Sequence changes in a minibinder against a bacterial nucleotidyltransferase domain protein

The target was a bacterial polymerase beta nucleotidyltransferase domain-containing protein.

Target sequence: MFGLSEQTLAAIHACLQQHPEIVWAKIYGSRAKGNYERGSDIDLAFSSPTDISATLLAALDELPTPYLFDVTHYESLKHEELKEHIDRVGVVFYQRDDGASR

Starting binder sequence: SRKARLRSRIAYYHRLWRQAKRNAFLYSARARKVRAAGDGPEEREQASIYEDLSEENARLRDAFRDEVFALRRRLAQ

This is the structural model for those sequences.
């Protein structure tokens, strides 16, 4: 999925779970569109009440993967073009367990 | 320390890489908007300028990415 191994996906998912502020996360860019290059970066957008981008990026960069991470706090986005891209092509990768079970 | 200095440089080039990557995307998106709006000589010239800026930033993105990986290799030594 996204051109990433199940081990890599699980590591990223577990990392996101360590930050309860994160409401959801999407993978976007080339990996969401399916036109990625080998060994390229992973583009993540996340939603949270506060901008924890620096903390999240540091945690992701410590994972045992060969990738560069680009993390974007969705609520802080200023560029309409990038926001539209994330909305259009972004694939929900992580969703926080909310108490509104269905 | 040597490792602290390497980590600081990695963070610096990682940030430059993110900026160049973002700029390459944004200029490419602007070029597409201009071409979609019209096919006259002014639109072609403006779109070409944005395409050139996008390509320049893509080259910077790739150079900064290479620097990050080179520094990571040094840190692992």
């Amino acid at each position: 999925m996204f051109g990433l191994s199940e081990q890599t996906l699980a590591a990223i998912h577990a990392c996101l779970q360590q930050h309860p502020e994160i409401v959801w996360a999407k993978i976007y860019g080339s990996r969401a569109k399916g036109n990625y290059e080998r060994g390229s970066d992973i583009d993540l957008a996340f939603s949270s009440p506060t901008d924890i981008s620096a903390t999240l990026l540091a945690a992701l960069d410590e994972l045992p993967t060969p990738y560069l991470f680009d993390v974007t706090h969705y609520e802080s986005l200023k560029h309409e073009e990038l926001k539209e891209h994330i909305d259009r092509v972004g694939v929900v990768f992580y969703q926080r367990d909310d108490g509104a079970s269905r | 320390s040597r490792k602290a200095r390497l980590r600081s440089r990695i963070a610096y080039y990682h940030r430059l890489w993110r900026q160049a990557k973002r700029n390459a995307f944004l200029y490419s998106a602007r070029a597409r908007k201009v071409r979609a709006a019209g096919d006259g000589p002014e639109e072609r010239e403006q779109a070409s300028i944005y395409e050139d800026l996008s390509e320049e930033n893509a080259r910077l993105r790739d150079a900064f990415r290479d620097e990050v990986f080179a520094l990571r290799r040094r840190l692992a030594q």

Every structure and binding effect described here was predicted by computation, not measured.

The first mutant made F25I, L26Q and V68L in the starting design, the initial template, and ranked far worse. On binder helix 1, F25 and L26 had together covered target H79, E81, L82 and H85, while V68 on helix 2 had rested against target L68. Losing an aromatic ring and a neighbouring leucine may have left too little nonpolar surface, but the mutant could not be placed reliably.

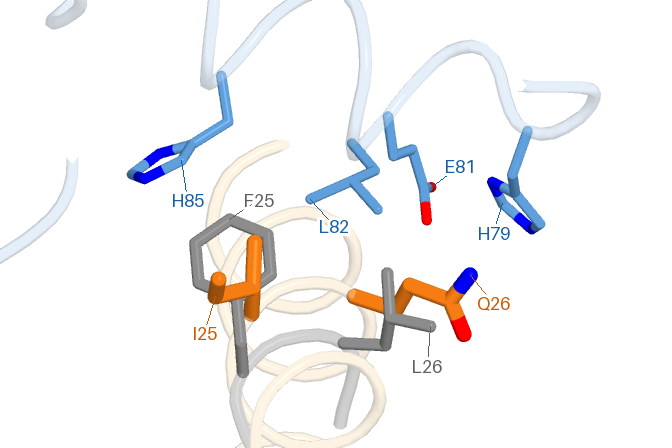
F25I and L26Q near target H79, E81, L82 and H85, with old side chains gray, new ones orange and target residues blue. The close-ups each come from a single predicted structure, whose polar contacts are dashed; the discussion ignores those that don't recur across predictions.

H14R, W17K, F25W and F69W together improved predicted binding, and this mutant became the template. Binder R14 replaced a hydrogen bond to target D61 with a salt bridge, and K17 traded broad tryptophan packing for a salt bridge to target D41. Both suited this acidic surface. W25 kept target H85 but shifted from E81 and L82 toward Y28, G29 and D43, while W69 added a hydrogen bond to the target G39 backbone. No one change could be credited.

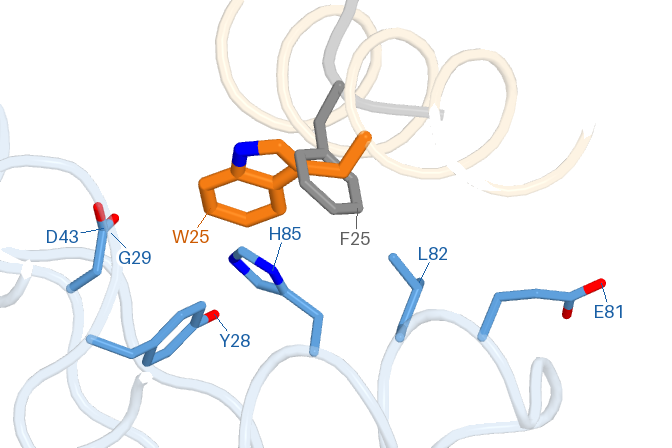
F25W with target Y28, G29, D43, E81, L82 and H85.

R22M alone ranked better and was carried forward. The arginine had hydrogen-bonded to target T72, whereas methionine only brushed target Y28, T72, L77 and L82. Binder R18 took over the bond to T72, so a flexible, uncharged side chain could apparently occupy this partly nonpolar spot at little cost.

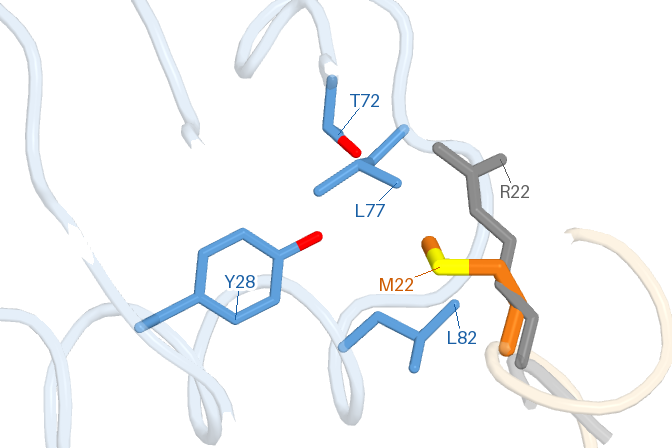
R22M with target Y28, T72, L77 and L82.

The mutant with A24S, L26E and A29D was predicted to bind better and became the template. Binder A29 had simply leaned on target E81; D29 also reached H79 and hydrogen-bonded to the backbone of E80 and E81. Those bonds plausibly outweighed having two acids close together. Binder E26 gave up most of the leucine's packing, S24 made no lasting contact, and K21 gained a hydrogen bond to target Y28.

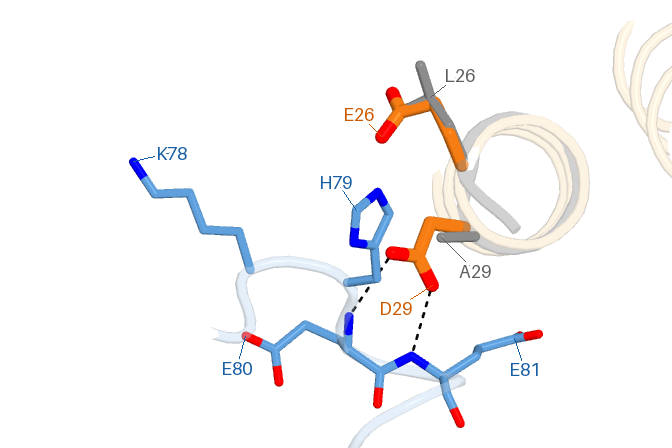
A29D and L26E with target K78, H79, E80 and E81, the old binder overlaid on the new pose.

A11R, A37E and E43H left predicted binding essentially unchanged and were not kept. None of these binder positions held a steady contact with the target before or after.

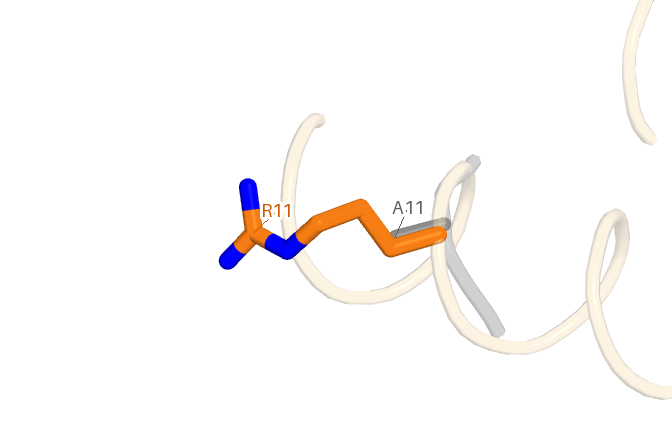
A11R, with no target residue near enough to draw.

With R14K, K21M, W25L and R32Y, predicted binding was greatly reduced, and no dependable complex emerged. Binder K21 had formed salt bridges with target D43 and D70, and R32 with target E81 and E84; neither replacement carried the charge to do so. The side chains facing target D61 and H85 also shrank, leaving several possible causes.

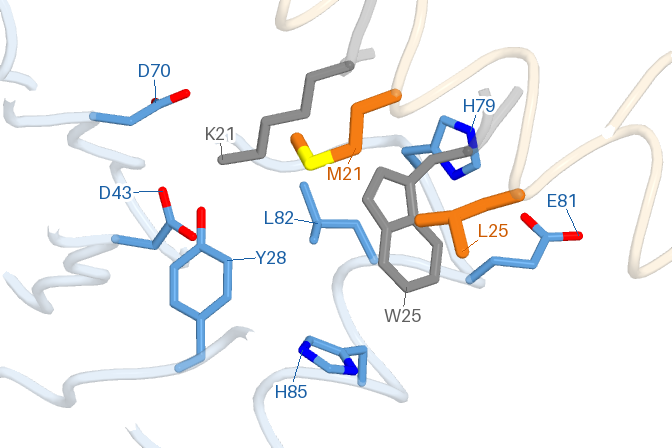
K21M and W25L with target Y28, D43, D70, H79, E81, L82 and H85.

D29I on its own ranked far worse. Isoleucine still touched target E81, but its side chain could not accept hydrogen bonds from the E80 and E81 backbone. Binder S28 lost its bond to target E81, and K21 its bond to target Y28. New salt bridges elsewhere did not compensate, suggesting that the aspartate helped hold helix 1 in position.

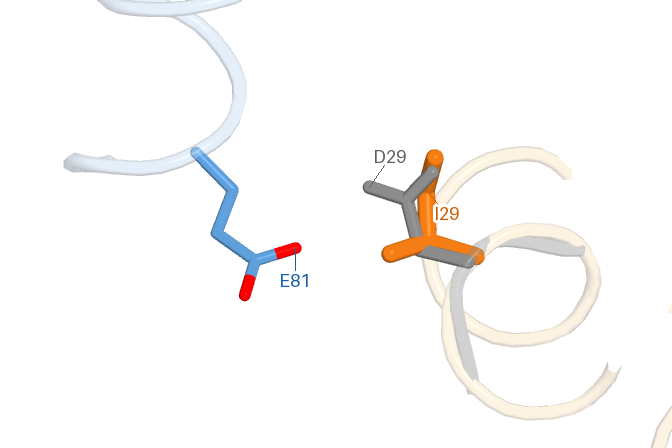
D29I with target E81, the old binder overlaid on the new pose.

A mutant combining K17N, R18K and W69V was predicted to bind far worse. Its position on the target was uncertain, so only the old contacts offered clues. Binder R18 had engaged target D70, T72 and the V71 backbone at once, a network that lysine would probably struggle to match. The other changes removed the charge paired with target D41 and the indole lying against target G39, P66 and L68.

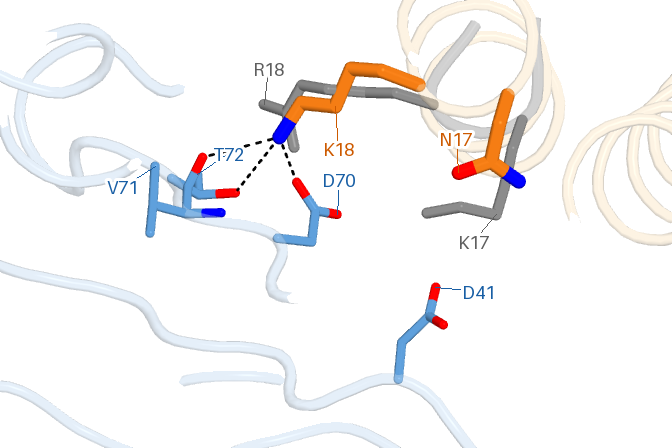
R18K and K17N with target D41, D70, V71 and T72.

Y13L ranked about level with the template and was not adopted. Neither side chain consistently reached the target, and the loss of binder K17's packing against target D41 had no evident cost.

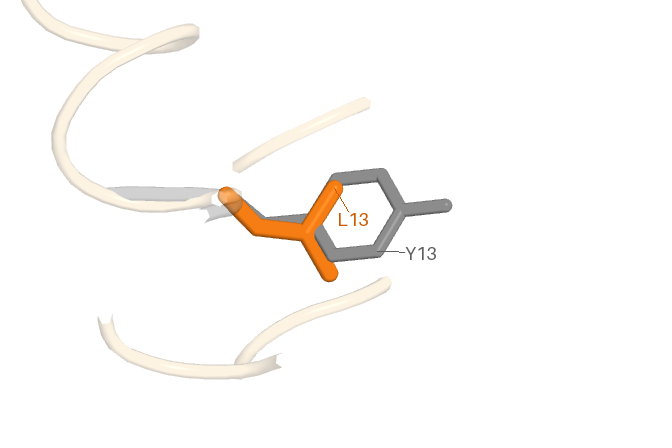
Y13L, with no target residue within drawing range.

Predicted binding improved with K33E, E45L and R61Q, which passed into the template. The contacts did not explain this: none of these binder positions touched the target steadily, and the only interface difference was that W69 no longer met target P66.

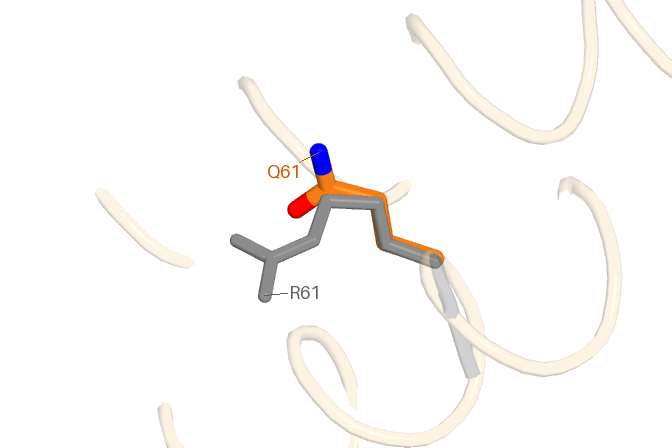
Binder R61Q, with no target residue close enough to show.

S28M made no appreciable difference to predicted binding, so serine stayed. Methionine exchanged the hydrogen bond to target E81 for packing against the same residue, apparently an even trade.

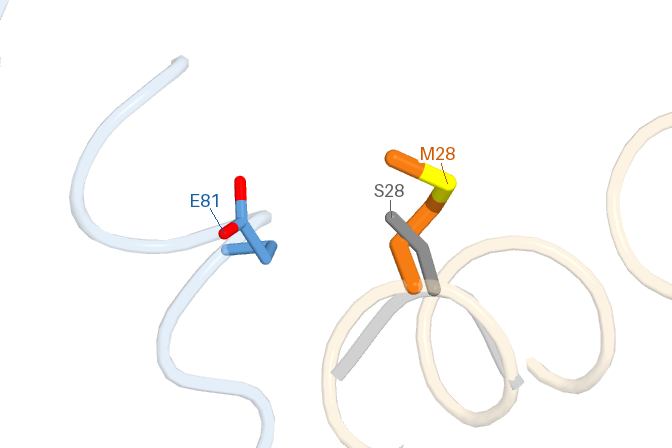
Binder S28M with target E81.

R18M, K21R and R65E sharply reduced predicted binding and gave no trustworthy pose. Methionine could not reproduce R18's polar bonds to target D70, V71 and T72, and R65E put an acid where a salt bridge to target E37 had been. K21R kept the charge facing target D43 and D70 but added bulk; its own effect could not be separated.

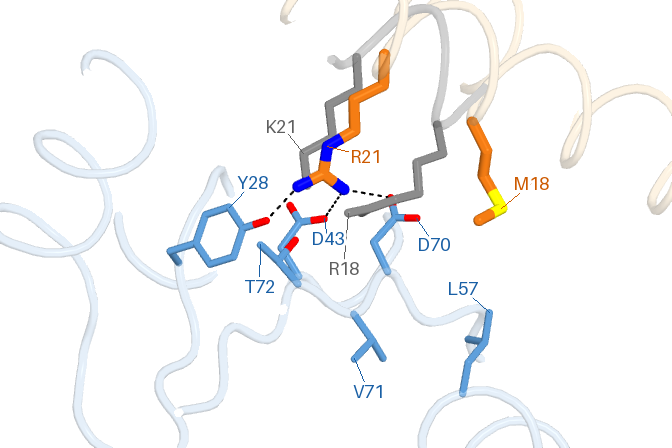
K21R and R18M with target Y28, D43, L57, D70, V71 and T72.

M22R, W25F and E26L, all returns to starting residues, ranked far worse than the template. Binder R22 regained its bond to target T72, and L26 lay against target E81 and L82. However, F25 sat by target Y28, G29 and H85 instead of covering H79, E81 and L82 as W25 had, and K21 lost hold of target Y28. That rearrangement may have cost more than the restored contacts supplied.

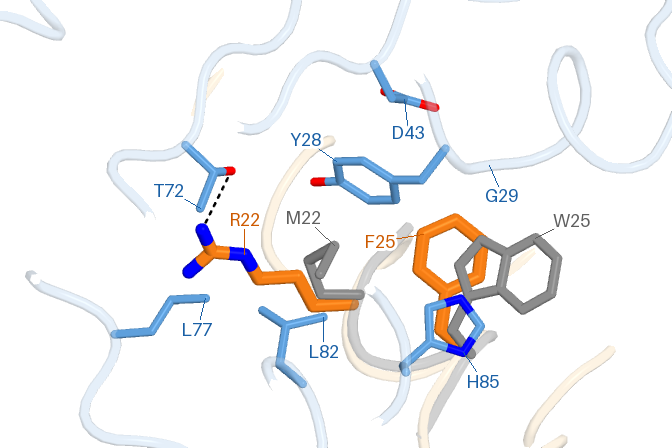
W25F and M22R with target Y28, G29, D43, T72, L77, L82 and H85, the old binder overlaid on the new pose.

The S28N, R65N and R72F mutant was predicted to bind much worse. Binder N28 only grazed target E81, and N65 swapped the salt bridge to target E37 for a hydrogen bond to the G39 backbone. F72 kept contact with target L68 but lost the bond to the P66 backbone, while binder V68 came away from L68. The helix 2 arginines may therefore have mattered, although neither was changed alone.

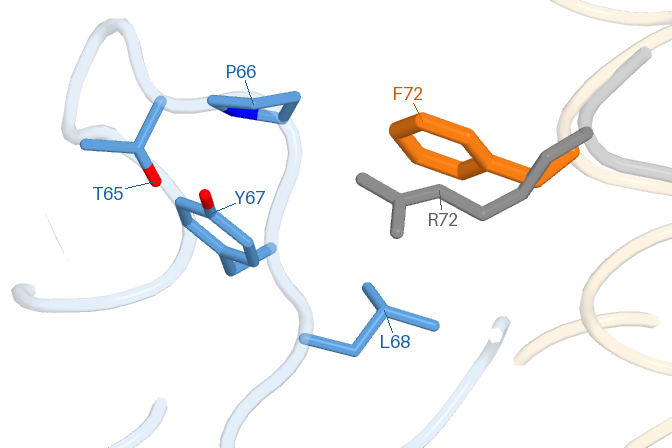
Binder R72F with target T65, P66, Y67 and L68.

K17W, W25F and D29V greatly reduced predicted binding. Binder W17 gained packing against target L68 and D70 but lacked the salt bridge to D41, and F25 kept the same partners as W25. V29 lost the backbone bonds to target E80 and E81, making it a likely contributor given the result for D29I.

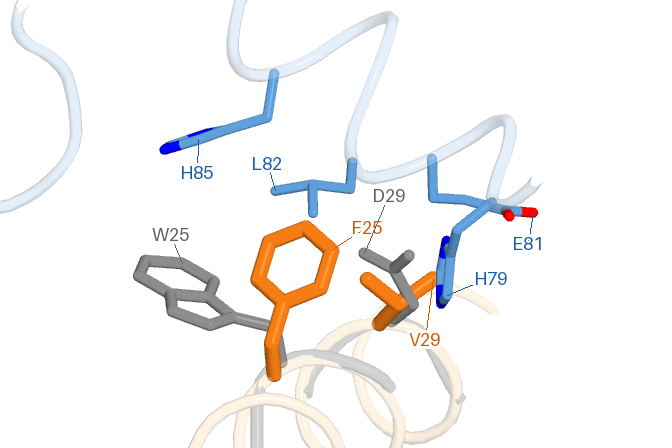
W25F and D29V with target H79, E81, L82 and H85, the old binder overlaid on the new pose.

With E26K, R32V and R72K, the design ranked far worse, and the binder shifted on the target. V32 lost the salt bridges to target E81 and E84, K72 lost the bond to the target P66 backbone, and K26 hardly reached target E81. Binder R18 and K21 also lost hydrogen bonds, suggesting that changes toward the edges had disturbed the centre.

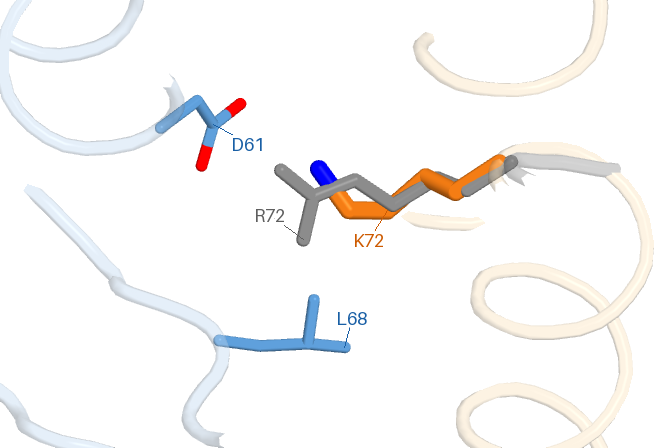
Binder R72K with target D61 and L68, the old binder overlaid on the new pose.

M22R, W25F and S28A gave a mutant predicted to bind much worse. Binder R22 merely skimmed target H79, where methionine had packed against both H79 and L82. F25 no longer reached target H85, A28 could not hydrogen-bond to target E81, and R18 lost its bond to target T72. Since R22M alone had helped, its reversal probably explained part of the drop.

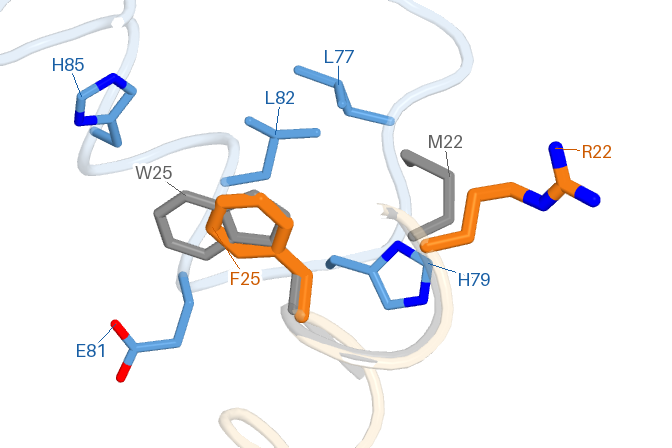
W25F and M22R with target L77, H79, E81, L82 and H85.

The best design was the template carrying H14R, W17K, R22M, A24S, F25W, L26E, A29D, K33E, E45L, R61Q and F69W. It ranked far better than the start, and its interface was predicted with confidence.

Final binder sequence: SRKARLRSRIAYYRRLKRQAKMNSWEYSDRAREVRAAGDGPEERLQASIYEDLSEENARLQDAFRDEVWALRRRLAQ

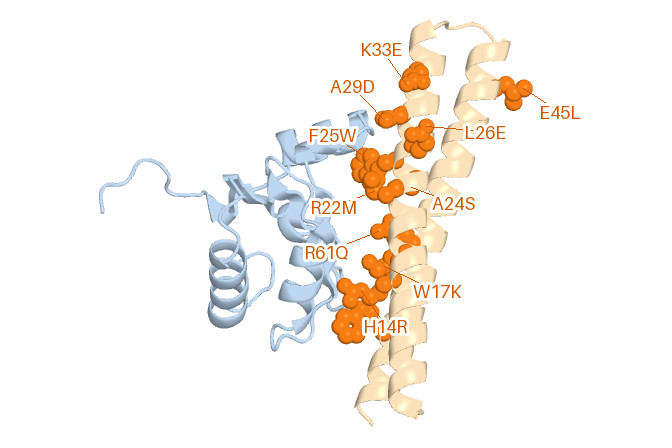
The whole final complex, with the target pale blue, the binder pale orange and side chains that differ from the start as orange spheres.

Overall, the predictions favored a row of basic side chains on binder helix 1 facing the target's acids: R14 at D61, K17 at D41, R18 at D70, K21 at D43 and D70, and R32 at E81 and E84. Around target H79 and L82, they favored methionine at binder position 22 and tryptophan at 25, although the latter was never tested alone. At binder position 29 they favored aspartate, a short hydrogen-bond acceptor for the target E80 and E81 backbone, despite the nearby negative charge. On helix 2, V68, W69 and R72 gathered around target L68, with W69 and R72 also bonding to the target backbone, while R65 paired with target E37.

The choices most clearly disfavored were isoleucine at binder position 29 and arginine in place of M22. Evidence from combined changes also argued against shrinking W25 or replacing the basic interface residues. Changes away from the interface were neutral or, in one combination, helpful for reasons the modelled contacts did not reveal.